Engineer: The target is a leucine-rich repeat domain-containing protein from Candidatus Lokiarchaeota archaeon Loki_b31.

Target sequence: MQFITYQGQKFEVSDNTLILGNHGIEKISKIIGLKGLLNLEALYLFNNKISEIRDLNNLINLEKLNLYGNKIKKIKNLYPLTKVDTLFLSENKFEEIKGLSELKNLQNLSLEDNQISEIKGLAAN

Starting nanobody, numbered sequentially along the chain: EVQLVESGGGVVQPGGSLRLSCVASRILSRFGFEAWYRQTPGNQRDWLATIVEGDKTSYADSVKGRFTVSRDNAKNTVYLQMNSLRPEDTALYYCRDFWNKYWGQGTLVTVSS

Analyst: All structures and binding outcomes here are computed predictions, not experimental measurements.

Engineer: The first trial is F31W/E53G. The binder's F31, in CDR1, has no steady contact, while E53, in CDR2, packs against the target's K64 and forms a salt bridge with it. What happens?

Analyst: It ranks worse, and no reliable binding pose emerges. Glycine cannot pair with a lysine's charge, which may matter, but the bulkier tryptophan could also contribute.

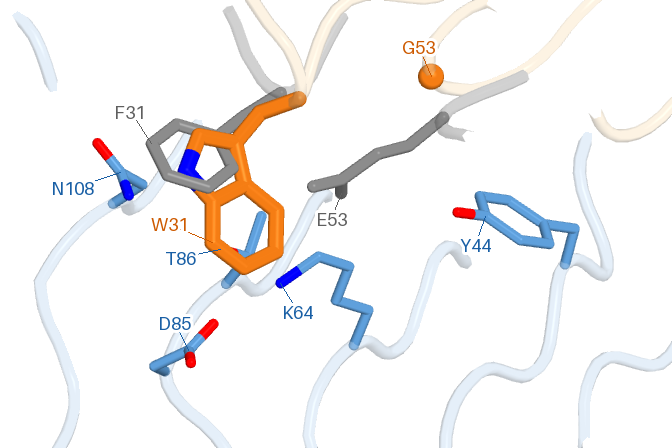
F31W/E53G overlaid on the earlier pose near target Y44, K64 and T86, with old side chains gray, new ones orange and target residues blue. Throughout, dashed lines are the polar contacts of just the one model drawn; some don't hold up in repeat predictions, and the text doesn't count them.

Engineer: What about G32E/S58G? G32 in CDR1 makes no lasting contact, and S58 in CDR2 rests against target I19.

Analyst: Computed binding is about level, so the working design stays. E32 forms a salt bridge with target K64, while G58 only grazes I19. A gain may offset a loss, or both may be minor.

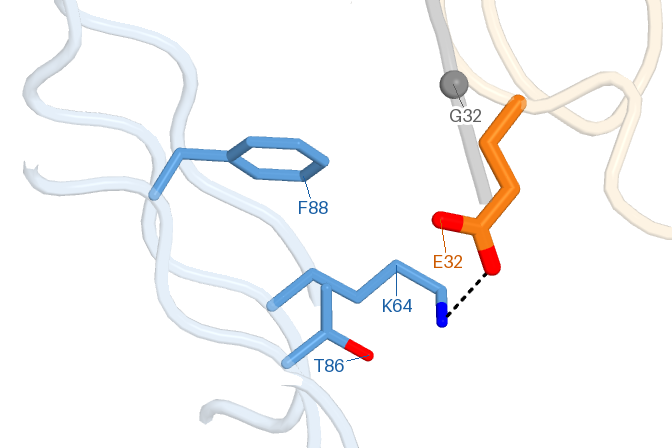
G32E beside target K64, T86 and F88.

Engineer: Next is K56M/S58R, both in CDR2. K56 lies against target D15 and T17, forming a salt bridge with D15, and S58 touches I19.

Analyst: The calculation disfavors it and cannot place the binder confidently. Methionine gives up the positive charge facing D15, and arginine brings a long, charged group toward a hydrophobic residue. Either could be responsible.

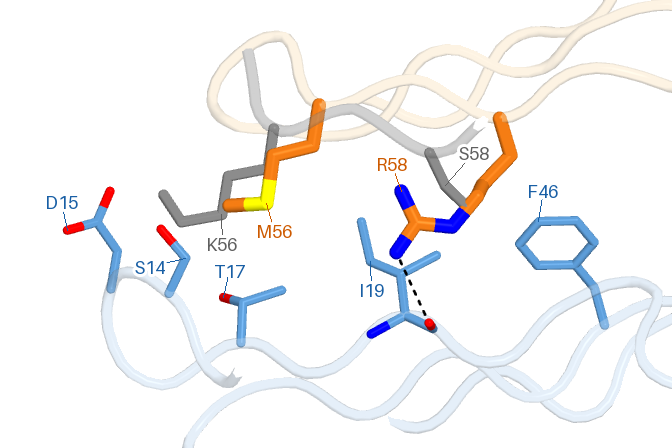
K56M/S58R near target D15, T17 and I19.

Engineer: And F31T/S58I, replacing the largely unengaged F31 and the serine on target I19?

Analyst: The ranking hardly moves, and neither change is kept. I58 packs against target I19 and F46, T31 brushes F88, and the binder's F33 loses target Y44. Extra hydrophobic contact at 58 brings no net benefit in this pairing.

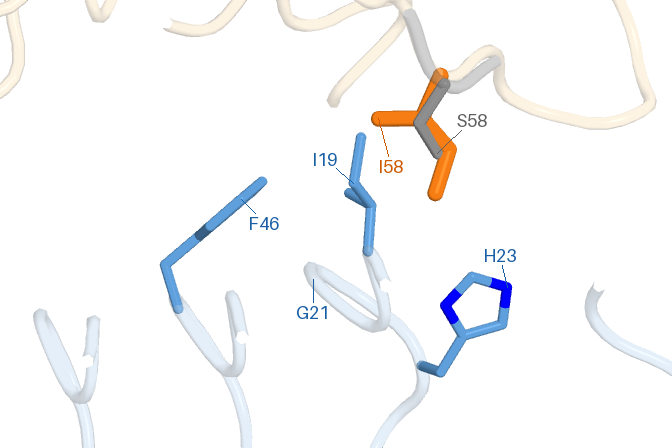
S58I beside target I19 and F46.

Engineer: Now F33L/V52I. F33 in CDR1 sits against target Y44, F46, N66 and F88, and V52 in CDR2 against I19 and Y44.

Analyst: This underperforms in silico, with no dependable pose. Both replacements are hydrophobic, so shape may be the issue: leucine lacks a flat ring for that aromatic patch, and isoleucine needs more room than valine.

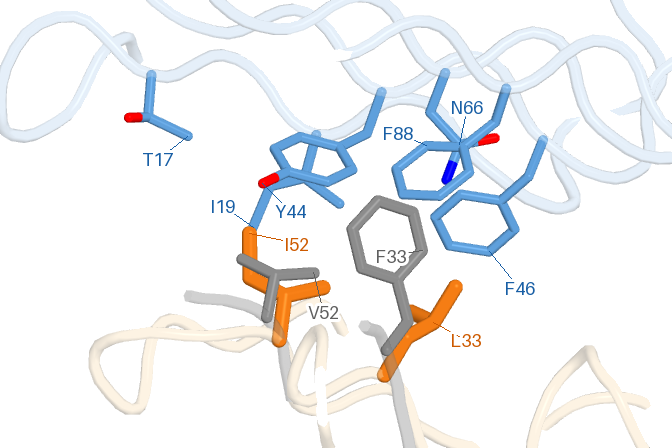
F33L/V52I near target I19, Y44, F46 and F88.

Engineer: How does F31I/V52A fare? F31 has no stable partner, and V52 covers target I19 and Y44.

Analyst: Computed binding goes down, and the pose is uncertain. Alanine may be too short to cover those residues, though the change at 31 prevents a clean attribution.

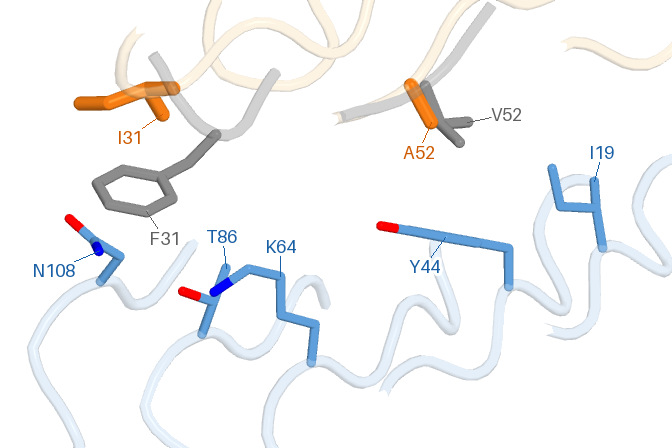
V52A/F31I near target I19, Y44 and T86.

Engineer: Then F31D/R96S, which alters the same CDR1 phenylalanine and removes the CDR3 arginine that hydrogen-bonds to target Y68.

Analyst: The pair is expected to hurt, and no convincing pose appears. Serine probably cannot reach as far as arginine, and the new negative charge at 31 may carry its own cost.

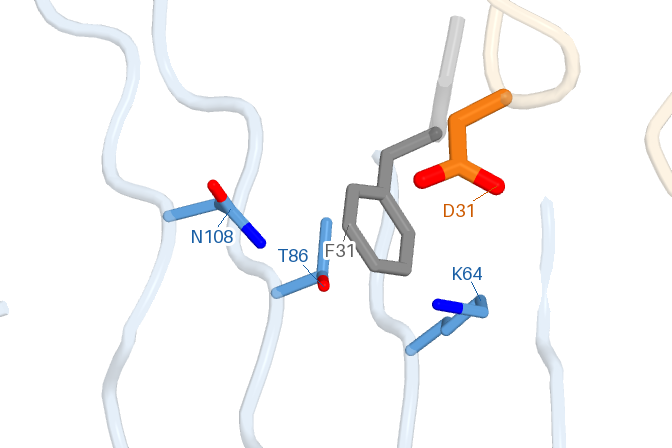
F31D near target K64, T86 and N108.

Engineer: What about F33W/F98P? F33 contacts target Y44, F46, N66 and F88, while F98 in CDR3 lies against F46 and Y68.

Analyst: It ranks better and becomes the working design. W33 packs against target F46 and Y68. P98 touches Y68 and F88, its backbone hydrogen-bonds to Y68, and the binder's F31 reaches target T86. Tryptophan may take over the surface F98 vacates while proline stiffens the loop, so the changes could work together.

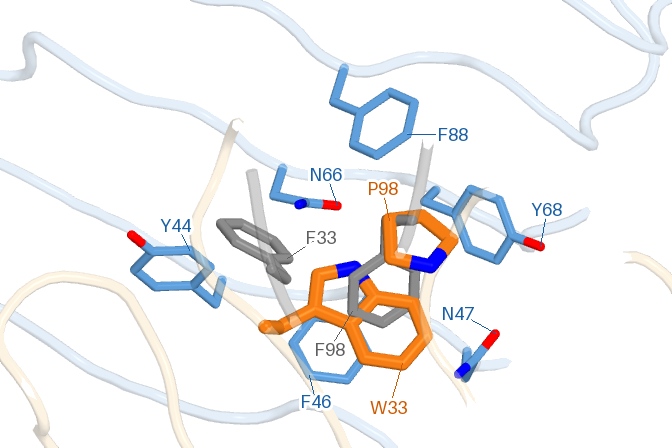
F33W/F98P among target Y44, F46, Y68 and F88.

Engineer: From there, T50V/E53G in CDR2. T50 packs against target F46, and E53 against K64.

Analyst: Predicted binding drops, without a trustworthy pose. Valine resembles threonine in size but lacks its hydroxyl, and glycine removes the side chain meeting K64. Both trials containing E53G rank worse, which casts suspicion on it without isolating it.

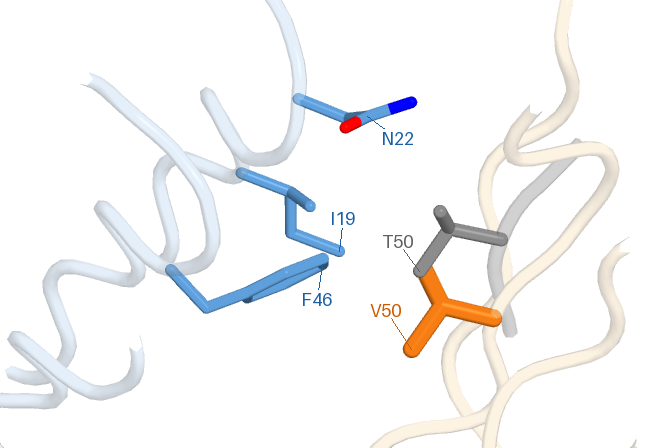
T50V near target I19, N22 and F46.

Engineer: Next, G32M/N100L, in CDR1 and CDR3. Neither old residue holds a steady contact with the target.

Analyst: The calculation favors it, and both changes carry forward. M32 packs against target F88 and N108, while L100 only skims E112. The pose shifts: the binder's W33 gains target Y44 and F88, and framework Y37 settles against N47. Binder F31, Y37 and W47 lose contacts with target T86, N22 and H23, respectively. Methionine's flexible, nonpolar chain plausibly extends the packing around F88, though leucine may contribute too.

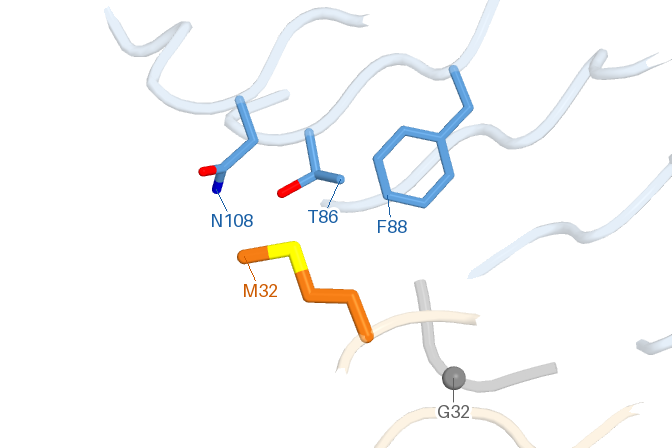
G32M beside target T86, F88 and N108.

Engineer: What does L100N/K101N do in CDR3? L100 grazes target E112, and K101 packs against it.

Analyst: It ranks far worse. N101 hydrogen-bonds to E112, but N100 has no steady partner. The binder also loses Y37's packing on target N47, K56's hydrogen bond to S14 and P98's backbone bond to S110. Those scattered losses suggest that this loop helps seat the whole binder.

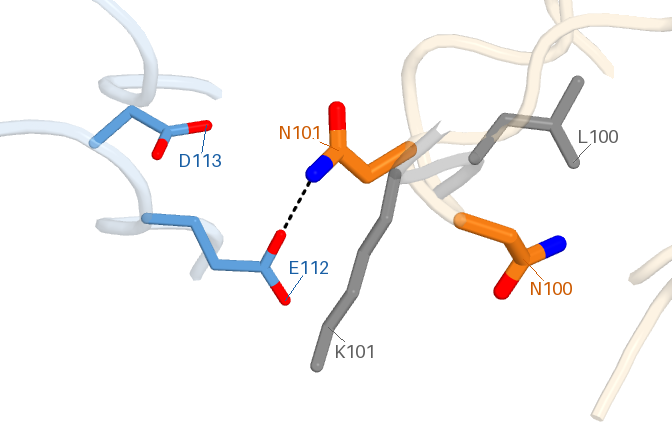
L100N/K101N near target E112 and D113, with the earlier binder overlaid on the new pose.

Engineer: Now M32G/W99Y. M32 meets target F88 and N108. W99 in CDR3 lies against F88, S110 and E112 and hydrogen-bonds to the backbone of L109.

Analyst: Computed binding falls sharply. G32 only brushes target Y44 and F88, and Y99 scarcely reaches F88. The pose moves, adding some contacts but pulling the binder's W33 off Y44 and F88. Tyrosine probably cannot reproduce tryptophan's broad ring and hydrogen-bond geometry, although losing methionine could also explain the drop.

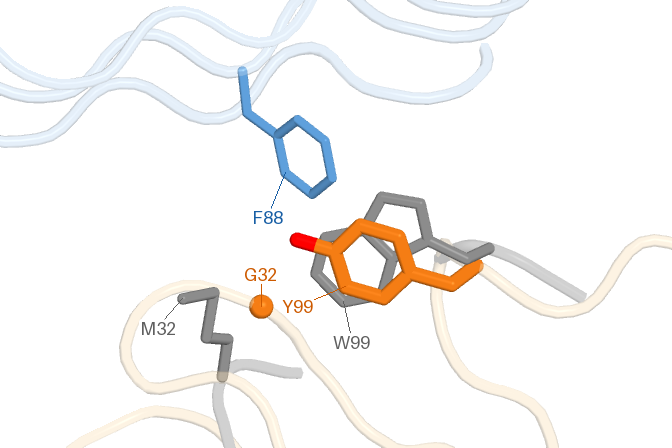
M32G/W99Y near target F88, with the earlier binder overlaid on the new pose.

Engineer: And M32S/L100N, replacing the methionine on target F88 and N108 and the leucine at the edge of E112?

Analyst: It underperforms badly in silico. Neither new residue keeps a steady contact, and the binder shifts, with W33 again leaving target Y44 and F88. This largely undoes G32M/N100L, supporting that pair's value without separating its members.

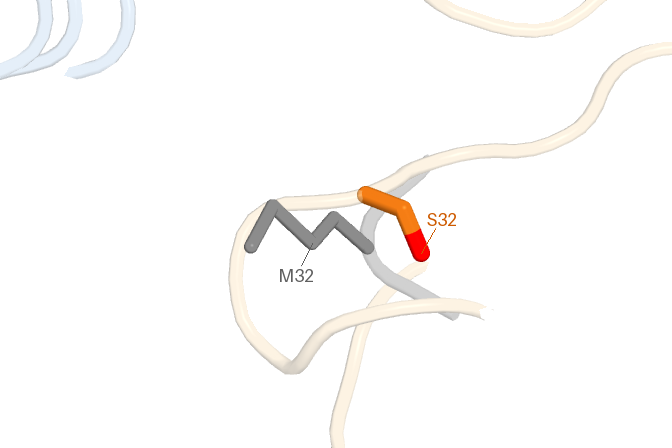
M32S, with the earlier binder overlaid on the new pose and no target residue close enough to draw.

Engineer: What if it is M32S/K101S, changing that same methionine and the lysine lying against target E112?

Analyst: The calculation strongly disfavors it. S32 just touches target Y44, and S101 sits loosely by E112 and D113. The binder's W99 loses its bond to target L109 and its packing on E112. Every trial that shortens M32 fares much worse, so its reach toward F88 probably matters.

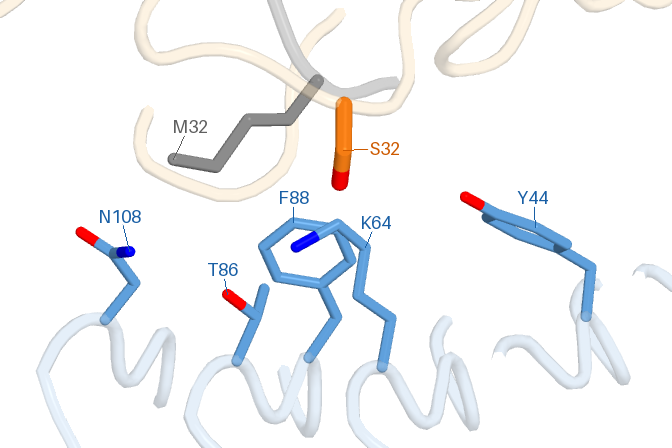
M32S near target Y44, F88 and N108.

Engineer: Next is E53P/D97I. E53 forms a salt bridge with target K64, and D97 in CDR3 lightly touches Y68.

Analyst: That ranks worse. P53 packs against target Y44, while I97 finds no steady partner. The pose shifts, and despite some new contacts, the binder's M32 leaves target F88 and N108 and W33 leaves Y44. Losing the charge pair or altering either loop's shape could be the cause.

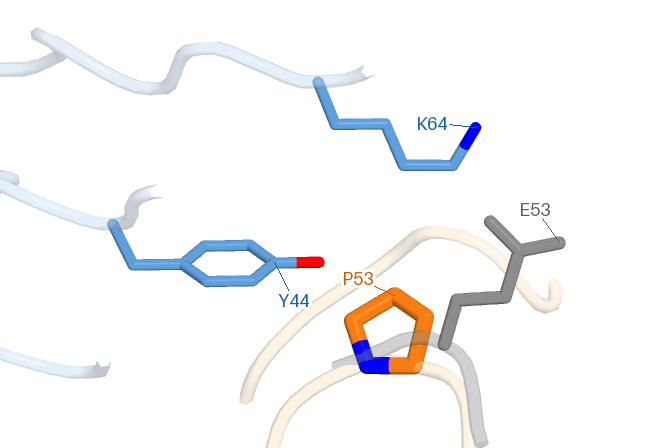
E53P beside target Y44 and K64.

Engineer: How about K101S/Y102G in CDR3? K101 rests against target E112, and Y102 has no lasting contact.

Analyst: It outperforms the working design in silico and replaces it. S101 keeps the E112 packing and hydrogen-bonds to target D113, as does the backbone of G102. Small residues may let the loop approach that acidic side chain. K101S also appeared in a much poorer variant, so its effect may depend on M32 or G102.

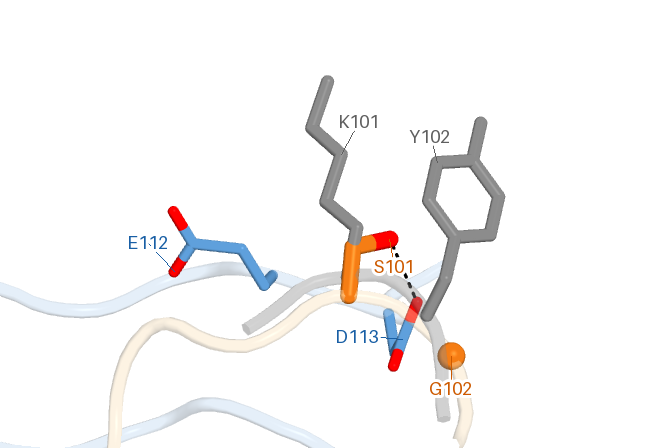
K101S/Y102G beside target E112 and D113.

Engineer: Then W33F/P98F, restoring the starting residues. W33 covers target Y44, F46, Y68 and F88. P98 packs against F88, with backbone hydrogen bonds to S90 and S110.

Analyst: Predicted binding goes down steeply. F33 keeps only target Y44 and F88, and F98 packs against Y68 and F88 without the backbone bonds. The binder's W99 gains target T86 and N108, but M32 loses F88 and N108. The tryptophan and proline together appear to support the surrounding contacts.

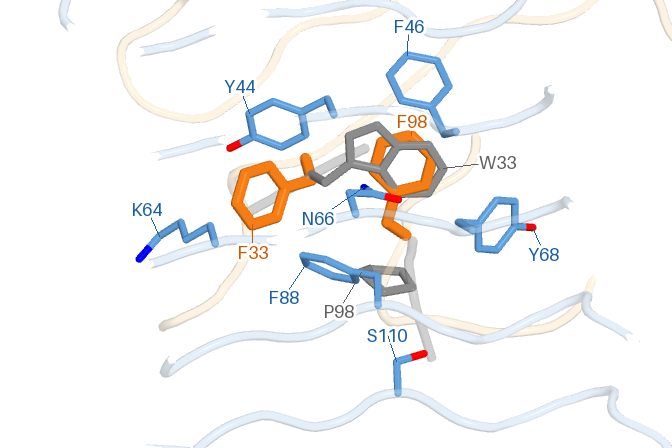
W33F/P98F among target Y44, F46, Y68, F88 and S110.

Engineer: What about T57K/D97L? T57 in CDR2 only brushes target I19, and D97 does the same with Y68.

Analyst: It is expected to hurt considerably. Neither replacement makes a steady contact. The binder's W99 gains target N108 but loses E112 and the L109 bond, while R96 gains packing on Y68. The old residues' faint contacts do not explain so large a drop. Both hydrophobic replacements of D97 occur in poorer variants, so it may help shape CDR3.

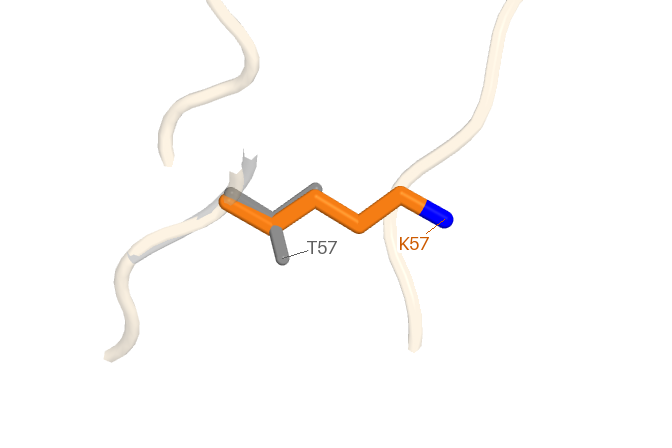
T57K, with no target residue close enough to draw.

Engineer: And S101H/G102K? S101 packs against target E112, and both S101 and the G102 backbone hydrogen-bond to D113.

Analyst: It ranks worse, so the working design stands. H101 still touches E112, but K102 has no steady partner and both bonds to D113 disappear. The binder's K56 also loses its bond to target S14. A close fit seems to matter more here than adding positive charge near acidic residues.

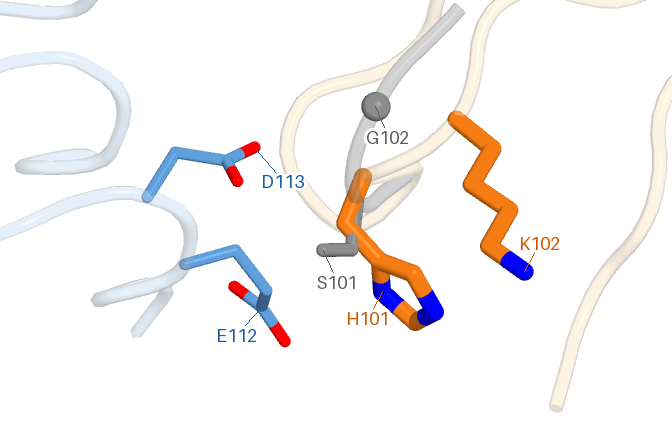
S101H/G102K near target E112 and D113.

Engineer: Which design is best overall?

Analyst: The one carrying G32M/F33W/F98P/N100L/K101S/Y102G. It ranks far better than the start, with a confidently predicted interface.

Its sequence is: EVQLVESGGGVVQPGGSLRLSCVASRILSRFMWEAWYRQTPGNQRDWLATIVEGDKTSYADSVKGRFTVSRDNAKNTVYLQMNSLRPEDTALYYCRDPWLSGWGQGTLVTVSS

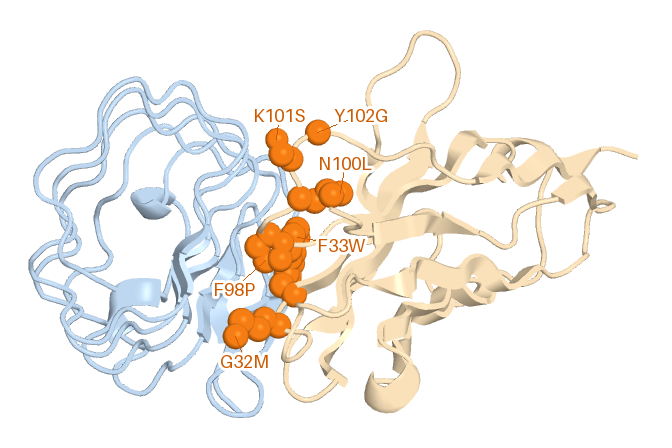
The final complex, with the target pale blue, the binder pale orange and side chains that differ from the start as orange spheres.

Engineer: What does this target want from a binder?

Analyst: The predictions favor broad coverage of the target's aromatic patch of Y44, F46, Y68 and F88. On the binder, that means a large ring at W33, a long nonpolar chain at M32, a rigid P98 with backbone bonds to target S90 and S110, and W99 spanning target F88 to E112. Binder W47, T50 and V52 fill out the packing, and Y37 hydrogen-bonds to target N47.

Around that patch, they favor complementary charges: binder E53 with target K64, K56 with D15, and R96 with E91 and D113. Small residues at binder 101 and 102 suit hydrogen bonding to target D113, and leucine is preferred at 100 despite little direct contact.

Changes to avoid include shrinking binder 32, 33 or 99, removing those charge pairs, making D97 hydrophobic and enlarging 101 and 102 together. Because every trial combines changes, these single-position preferences remain inferences.